# A minibinder against the strand edge and flanking helices of a glycosyltransferase

The surface this binder covers is the edge of a β-sheet with a helix on either side, on a glycosyltransferase family 2 protein from Corallococcus carmarthensis. Hydrophobic side chains line the middle of the patch, and several arginines sit around its rim. The binder is a 70-residue minibinder. All the structures and binding outcomes here are computed predictions, and none comes from an experiment.

Target sequence, which may be one domain of the protein: MSNPTPKRPRVSVVIPAFNVERYLGAALASALGQTVEDVEVVVVDDGSTDGTVAVARGQGDARVRVFENERNQGPARTRNVAIEQARGEWIAILDADDWWKQDRLERLLGNRPANDVP

Starting binder: MLVKYRLYIPGEEPISITVDVEYADDLYEVAKEIAKSYGLKVDAAIFKKDKPYLIVELEDGSVLEVELED

Predicted structure:
Amino acid sequence: MSNPTPKRPRVSVVIPAFNVERYLGAALASALGQTVEDVEVVVVDDGSTDGTVAVARGQGDARVRVFENERNQGPARTRNVAIEQARGEWIAILDADDWWKQDRLERLLGNRPANDVP
Amino acid sequence: MLVKYRLYIPGEEPISITVDVEYADDLYEVAKEIAKSYGLKVDAAIFKKDKPYLIVELEDGSVLEVELED
């Protein structure tokens, strides 16, 4: 008997994080609570000096993957690191100090044009 | 370098503009600047890894598409 090859997530939610210990928990909860359930959440910490990494690693959900930059690189570089680590068919960007209504990913996936390139 | 965008505002004709930007090494940052020029924040963005194309939802429900042109 053989197991099917593990499929990649439908969506990777990428969250660049820097000194957001007060906000990251809500961002993570909103990403994990989406009506689109086939998700992974990729957090990249950009060298935080507060409890941001502890919040990310303490979420307790297997869909959360946490990476850390060696030092602060800035938000654009940190987002690109998260994108590089993402395994999903689609990549969705969530700022660490924001949160989504439960149907955000469902709406984004349903509203995109049929042809993304002219 | 040239960036093309389309802005779909509910109940209005879509806006389609090509802008010449000095640096476009992050389409998400470009999208945030475009939205800001209309007085709006980016609420969410989604894309496929291999495409130079970004779909953005703004805070008022408008949809912004941003694409890098060569």

In the starting model, binder strand 3 runs along the target's edge strand, with backbone hydrogen bonds from binder A45 and F47 to target I93 and I91. On one flank, binder D26, Y28 and E29 gather around target R79. On the other, binder I46 sits among target W90, A92, L108 and L109, while binder D43 and E57 face the target helix carrying R104 and R107.

Mutations are always in the binder. Each variant is built from and compared with the parent, meaning the best design up to that point.

## The paired strand and its arginine rim

With D26I/K48R/Y53E, predicted binding is weaker. Isoleucine at loop position 26 cannot keep the salt bridge to target R79. Arginine at 48 does what lysine did against target E89 and W90, and the new glutamate on strand 4 pairs with target R112. Other contacts appear too, but binder A45 loses its backbone hydrogen bond to target I93. The losses plausibly outweigh the gains, and the starting design remains the parent.

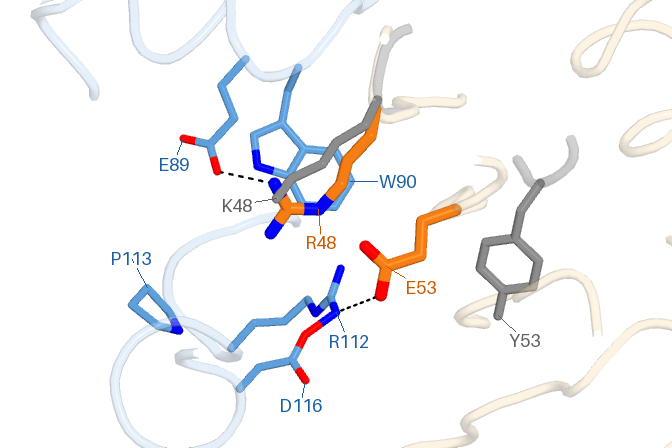
K48R and Y53E near target E89, W90 and R112, with old side chains in gray, new ones in orange and target residues in blue. The close-ups each come from a single predicted structure, whose polar contacts are dashed; the text goes by what most predictions agree on, which may be fewer bonds.

A45M leaves predicted binding about the same. The methionine, on strand 3, rests against target I93, but the backbone hydrogen bond to that residue is gone. The binder settles differently, bringing its Y53 onto target W90 while its D26 and Y28 let go of target R79. It looks like an even trade, and the mutation is not kept.

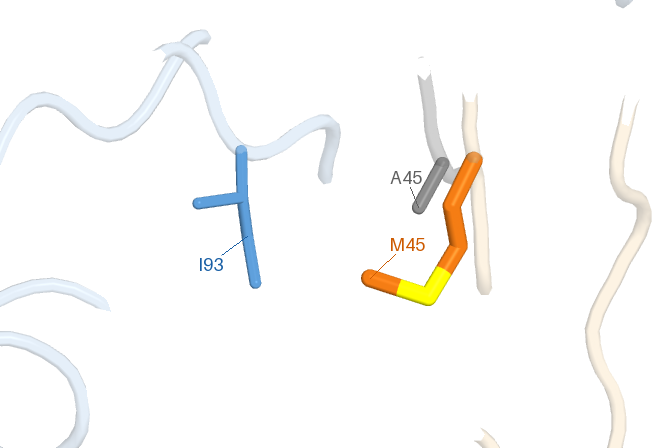
A45M beside target I93.

E29Q/A44I/A45E makes the modelled interaction weaker. Glutamine on helix 1 gives up the salt bridge to target R79, and binder E45 takes that bridge over while losing its backbone bond to target I93. The bulkier residue at 44 adds contact with target W100. The binder again moves, and its D26 and Y28 come off R79, so a relocated salt bridge seems a poor substitute for the original arrangement.

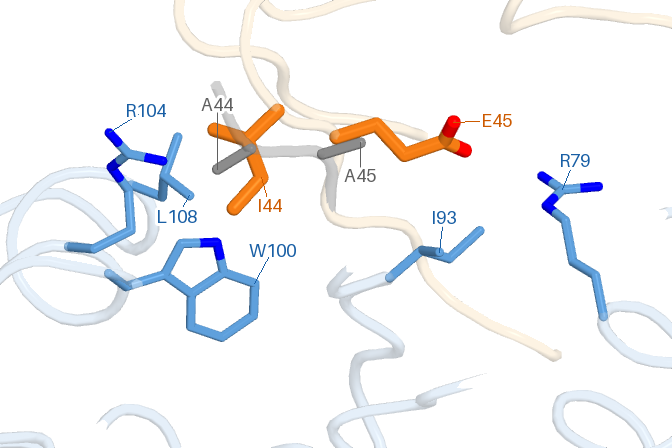
A44I and A45E with target R79, I93, W100, R104 and L108.

After F47S, the modelled interface is essentially as good as before. The phenylalanine ring lay across target I83, I91 and I93, and serine loses that packing. The backbone hydrogen bond to I91 survives, and binder K49 gains one to target E89. This suggests that the backbone at 47 matters more than the ring. The parent stays as it is.

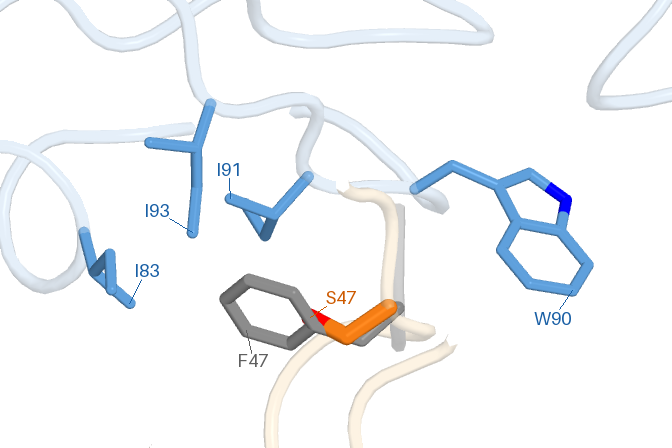
F47S facing target I83, W90, I91 and I93.

The modelled interface deteriorates with E29M/E57R/E67F. Binder E57, on strand 4, had salt bridges to target R104 and R107, whereas arginine puts a positive charge next to R104. Methionine at 29 only grazes target R79. Binder F67 finds target P118, but that probably does little to offset poorer electrostatics on both flanks.

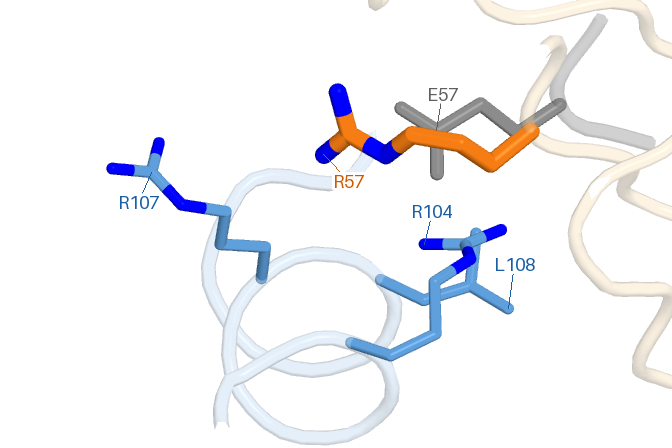
E57R near target R104, R107 and L108.

For D26V/F47V/K48V, predicted binding is far weaker. The binder can no longer be placed reliably, so there are no new contacts to read. Valines cannot make the parent's salt bridges from position 26 to target R79 or from 48 to target E89. Since serine is tolerated at 47, losing the ring alone is an unlikely explanation.

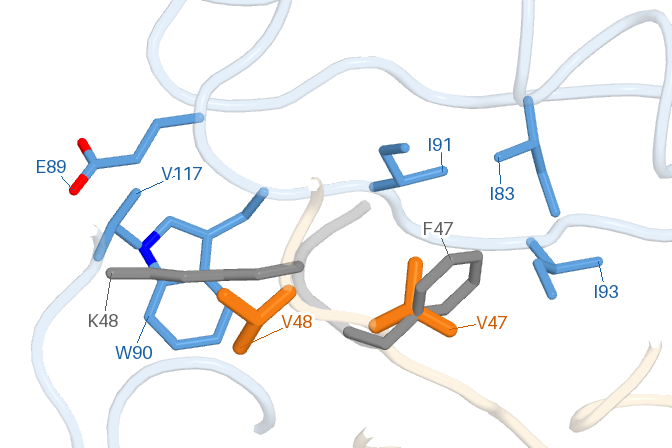
F47V and K48V with target I83, E89, W90, I91 and I93.

E29R/Y53K gives weaker predicted binding. Reversing the charge at 29 ends its salt bridge to target R79, and binder D26 and Y28 lose that arginine as well. The lysine at 53 lies against target W90 but also comes close to target R112. Both mutations add positive charge near arginines, making repulsion a reasonable explanation.

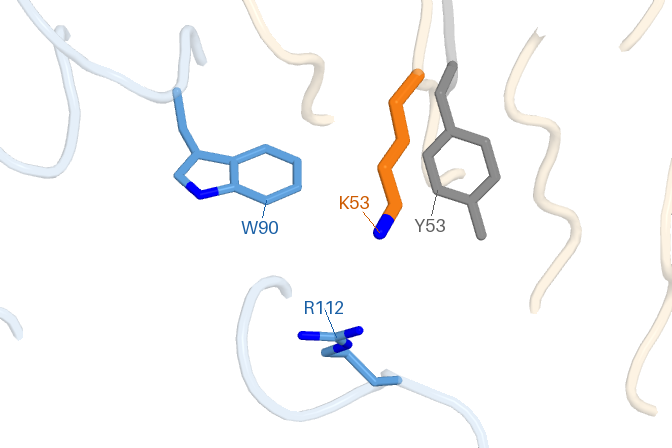
Y53K near target W90 and R112, with the old binder superimposed on the new pose.

In D26H/E65A/E67D, the modelled interaction gets weaker. The strand 5 positions are peripheral: 65 brushes target P113 before and after, and aspartate at 67 just reaches target A114 and N115. The clearest change is that histidine at 26 drops the salt bridge to target R79 and finds no replacement, which makes it the likeliest cause.

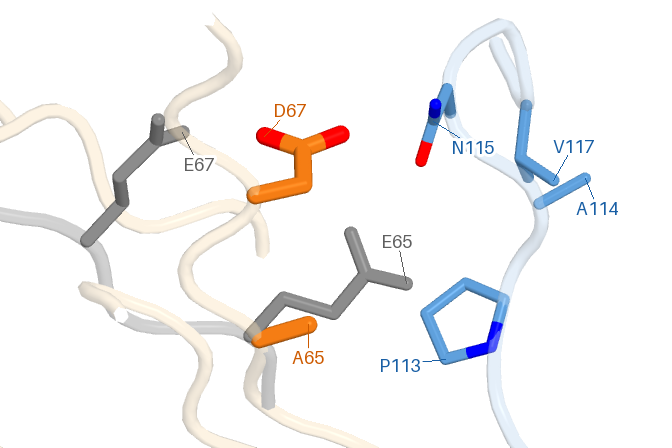
E67D and E65A near target P113, A114 and N115, with the old binder overlaid on the new pose.

Predicted binding is weaker for K4L/I46V/F47W. Position 4 stays out of the interface. Valine at 46 reaches the same hydrophobic target residues as isoleucine, though with one carbon fewer it may fill the space less well. Tryptophan at 47 keeps the backbone bond but loses target I83, and binder A44 comes away from target L108. Either strand 3 mutation could be responsible.

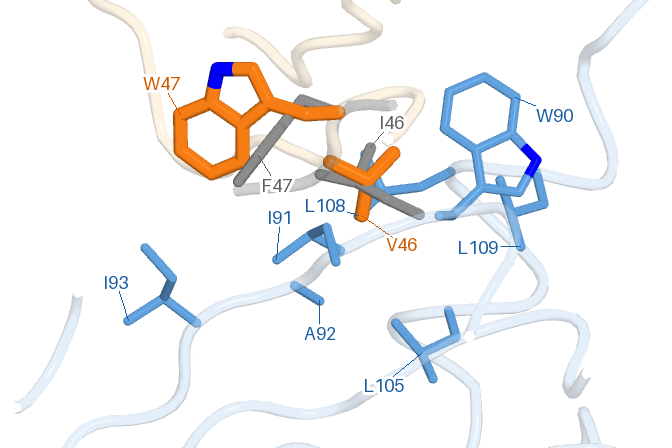
I46V and F47W among target W90, I91, A92, I93, L108 and L109.

I46E/K49E makes the modelled interaction far weaker, and no dependable bound arrangement emerges. In the parent's geometry, glutamate at 46 would bury a charge among target W90, A92, L108 and L109, which is usually costly. The other mutation replaces a loop lysine that hydrogen-bonded to the backbone of target I83 and A86. Both look damaging, and this variant cannot separate them.

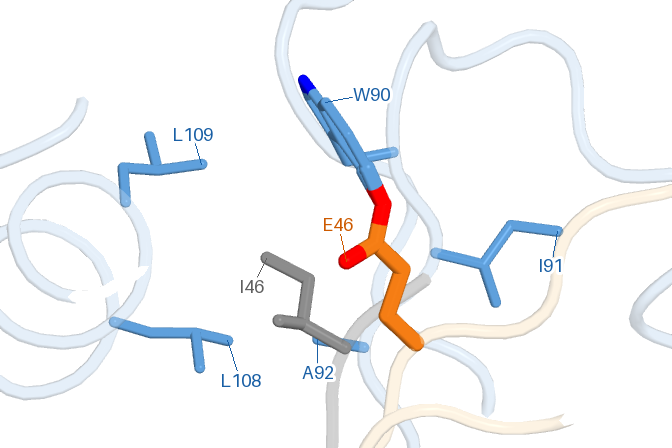
I46E with target W90, I91, A92, L108 and L109.

## Strand 4 and the target surface from R104 to P113

With I55Y, the modelled interface improves. Isoleucine touched only target R112, while tyrosine spreads over L108, N111, R112 and P113 and hydrogen-bonds to the N111 backbone. Binder E57 also comes to rest against target L108. A broad ring with a polar tip appears well suited to the end of this helix, where nonpolar surface meets available backbone groups. The gain belongs to this single mutation, and the variant becomes the parent.

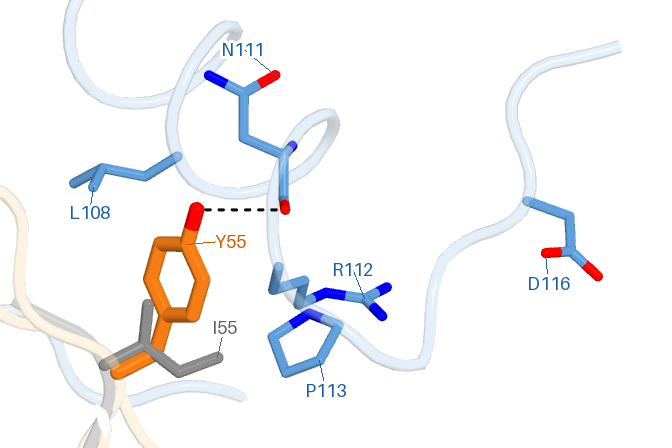
I55Y with target L108, N111, R112 and P113.

Y53H/E57H has weaker predicted binding than that parent. Binder Y53 only skimmed target P113, so little visible contact is lost there. Histidine at 57 still touches target L108 but gives up the salt bridges to R104 and R107 and a hydrogen bond to N111. Binder Y55 also slips off L108. Together with the E57R variant, this points to a need for negative charge at 57.

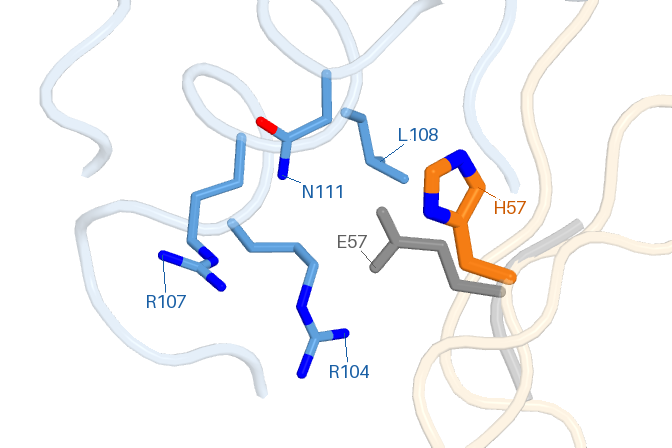
E57H beside target R104, R107, L108 and N111.

The modelled interaction gets weaker with K48I/Y55K. Isoleucine at 48 keeps contact with target W90 but loses the salt bridge to E89. Lysine at 55 hydrogen-bonds to the backbone of target L108, yet it lacks the ring's broad packing and brings a positive charge near target R112. Each change could contribute, and the parent keeps K48 and Y55.

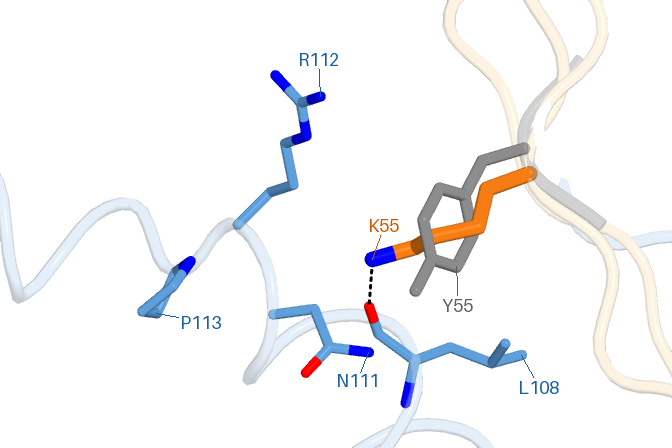
Y55K near target L108, N111, R112 and P113.

## Helix 1, its leading loop and the neighbouring strand

For R6E/D26N/D43A, predicted binding is stronger. Asparagine at 26 exchanges the salt bridge to target R79 for a hydrogen bond and close contact with target N80. The backbone of binder D25 also bonds to N80, and binder E29 meets target A76. Alanine at 43 loses the salt bridge to target R104, but its backbone bonds to target W100. Position 6 has no lasting contact either way.

Unlike isoleucine and histidine at 26, asparagine finds a new partner, which may be why this variant can afford to lose the charge. All three mutations are carried forward.

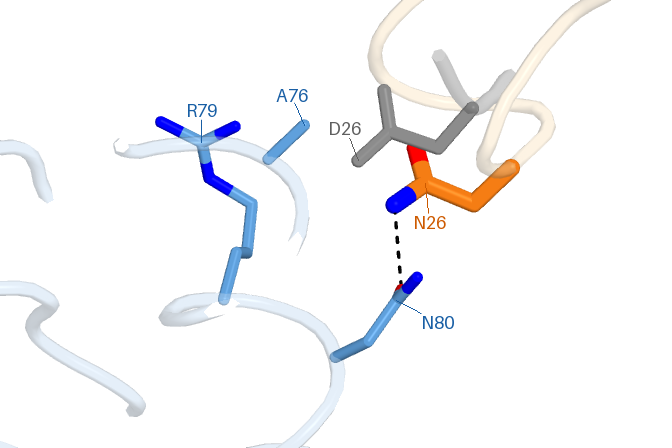
D26N with target A76, R79 and N80.

With Y28F/A44M, the modelled interface deteriorates sharply. Phenylalanine keeps the contacts that tyrosine has with target R79 and I93 in this parent. Methionine at 44 adds target W100 and L105 to the existing R104 and L108. These contacts do not explain so large a drop. Crowding beside the paired strand is one possibility, consistent with the A44I variant, and the missing hydroxyl at 28 is another.

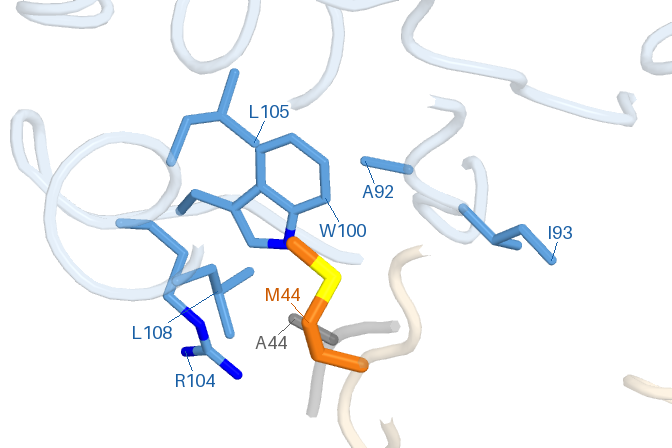
A44M among target W100, R104, L105 and L108.

D25L/A44G/F47Q makes the modelled interaction stronger. Leucine in the loop keeps the backbone bond to target N80 and extends its packing from A76 to R77. Glycine at 44 has only glancing contact with the target, while glutamine at 47 retains the backbone bond and packing with target I91. Nearby, binder Y28 regains a hydrogen bond to target D95 seen in the starting design, binder K32 forms a salt bridge with D95, and the backbone of binder A43 bonds to target R104.

Less bulk on strand 3 may let its neighbours settle in, although no mutation can be credited alone. This variant is the new parent.

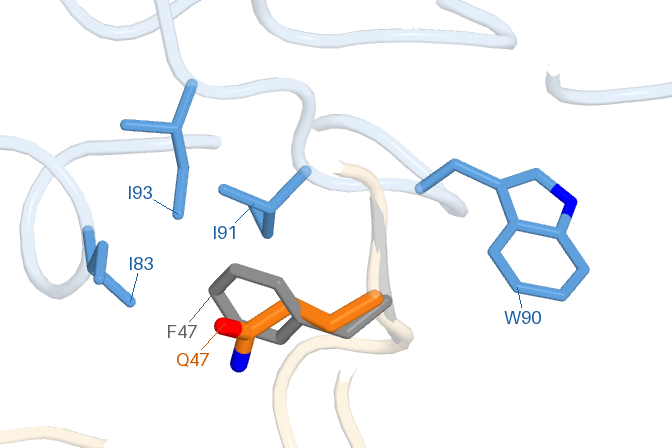
F47Q facing target I83, W90, I91 and I93.

Predicted binding is stronger with E29D/L68R. The shorter acid keeps both the salt bridge to target R79 and the contact with A76, and position 68 on strand 5 does not engage the target before or after. The contacts offer no clear reason for the gain. Both mutations are kept.

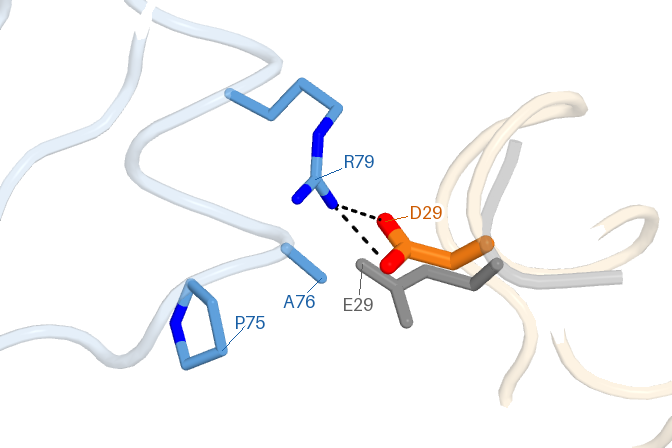
E29D near target P75, A76 and R79.

## The whole interface

The best design overall is R6E/D25L/D26N/E29D/D43A/A44G/F47Q/I55Y/L68R. Its predicted binding is far stronger than that of the starting design, and its interface is modelled with confidence.

Final binder: MLVKYELYIPGEEPISITVDVEYALNLYDVAKEIAKSYGLKVAGAIQKKDKPYLYVELEDGSVLEVERED

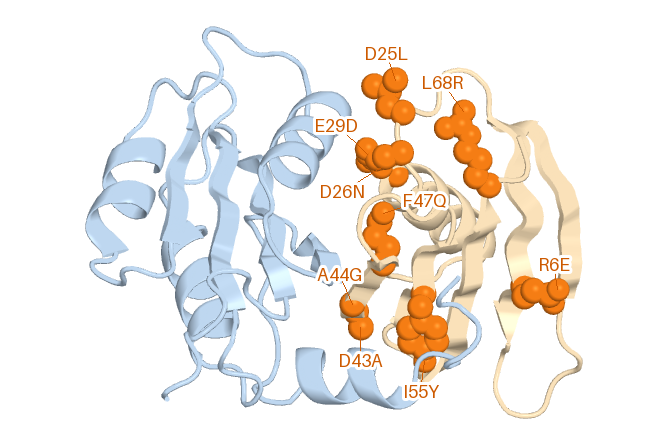
The final complex, with the target in pale blue, the binder in pale orange and side chains that differ from the start as orange spheres.

The predictions favor a binder strand that pairs with target E89, I91 and I93 through the backbone at positions 49, 47 and 45. Along that strand they favor isoleucine at 46 for the hydrophobic patch, a very small residue at 44, and lysines at 48 and 49 for target E89 and nearby backbone groups. Position 47 needs no aromatic ring.

On strand 4, the clearest preference is tyrosine at 55, the only gain traced to a single mutation. The other preferences are mostly inferred from combined mutations, including glutamate at 57 facing target R104 and R107. On the opposite flank, the predictions favor an acid at 29 for target R79, asparagine at 26 for target N80, leucine at 25 over target A76 and R77, and binder Y28 and K32 within reach of target D95.

They disfavor a charged or smaller residue at 46, bulk at 44, a residue at 26 with no polar partner, and new positive charge at 29, 53, 55 or 57, near the target's arginines.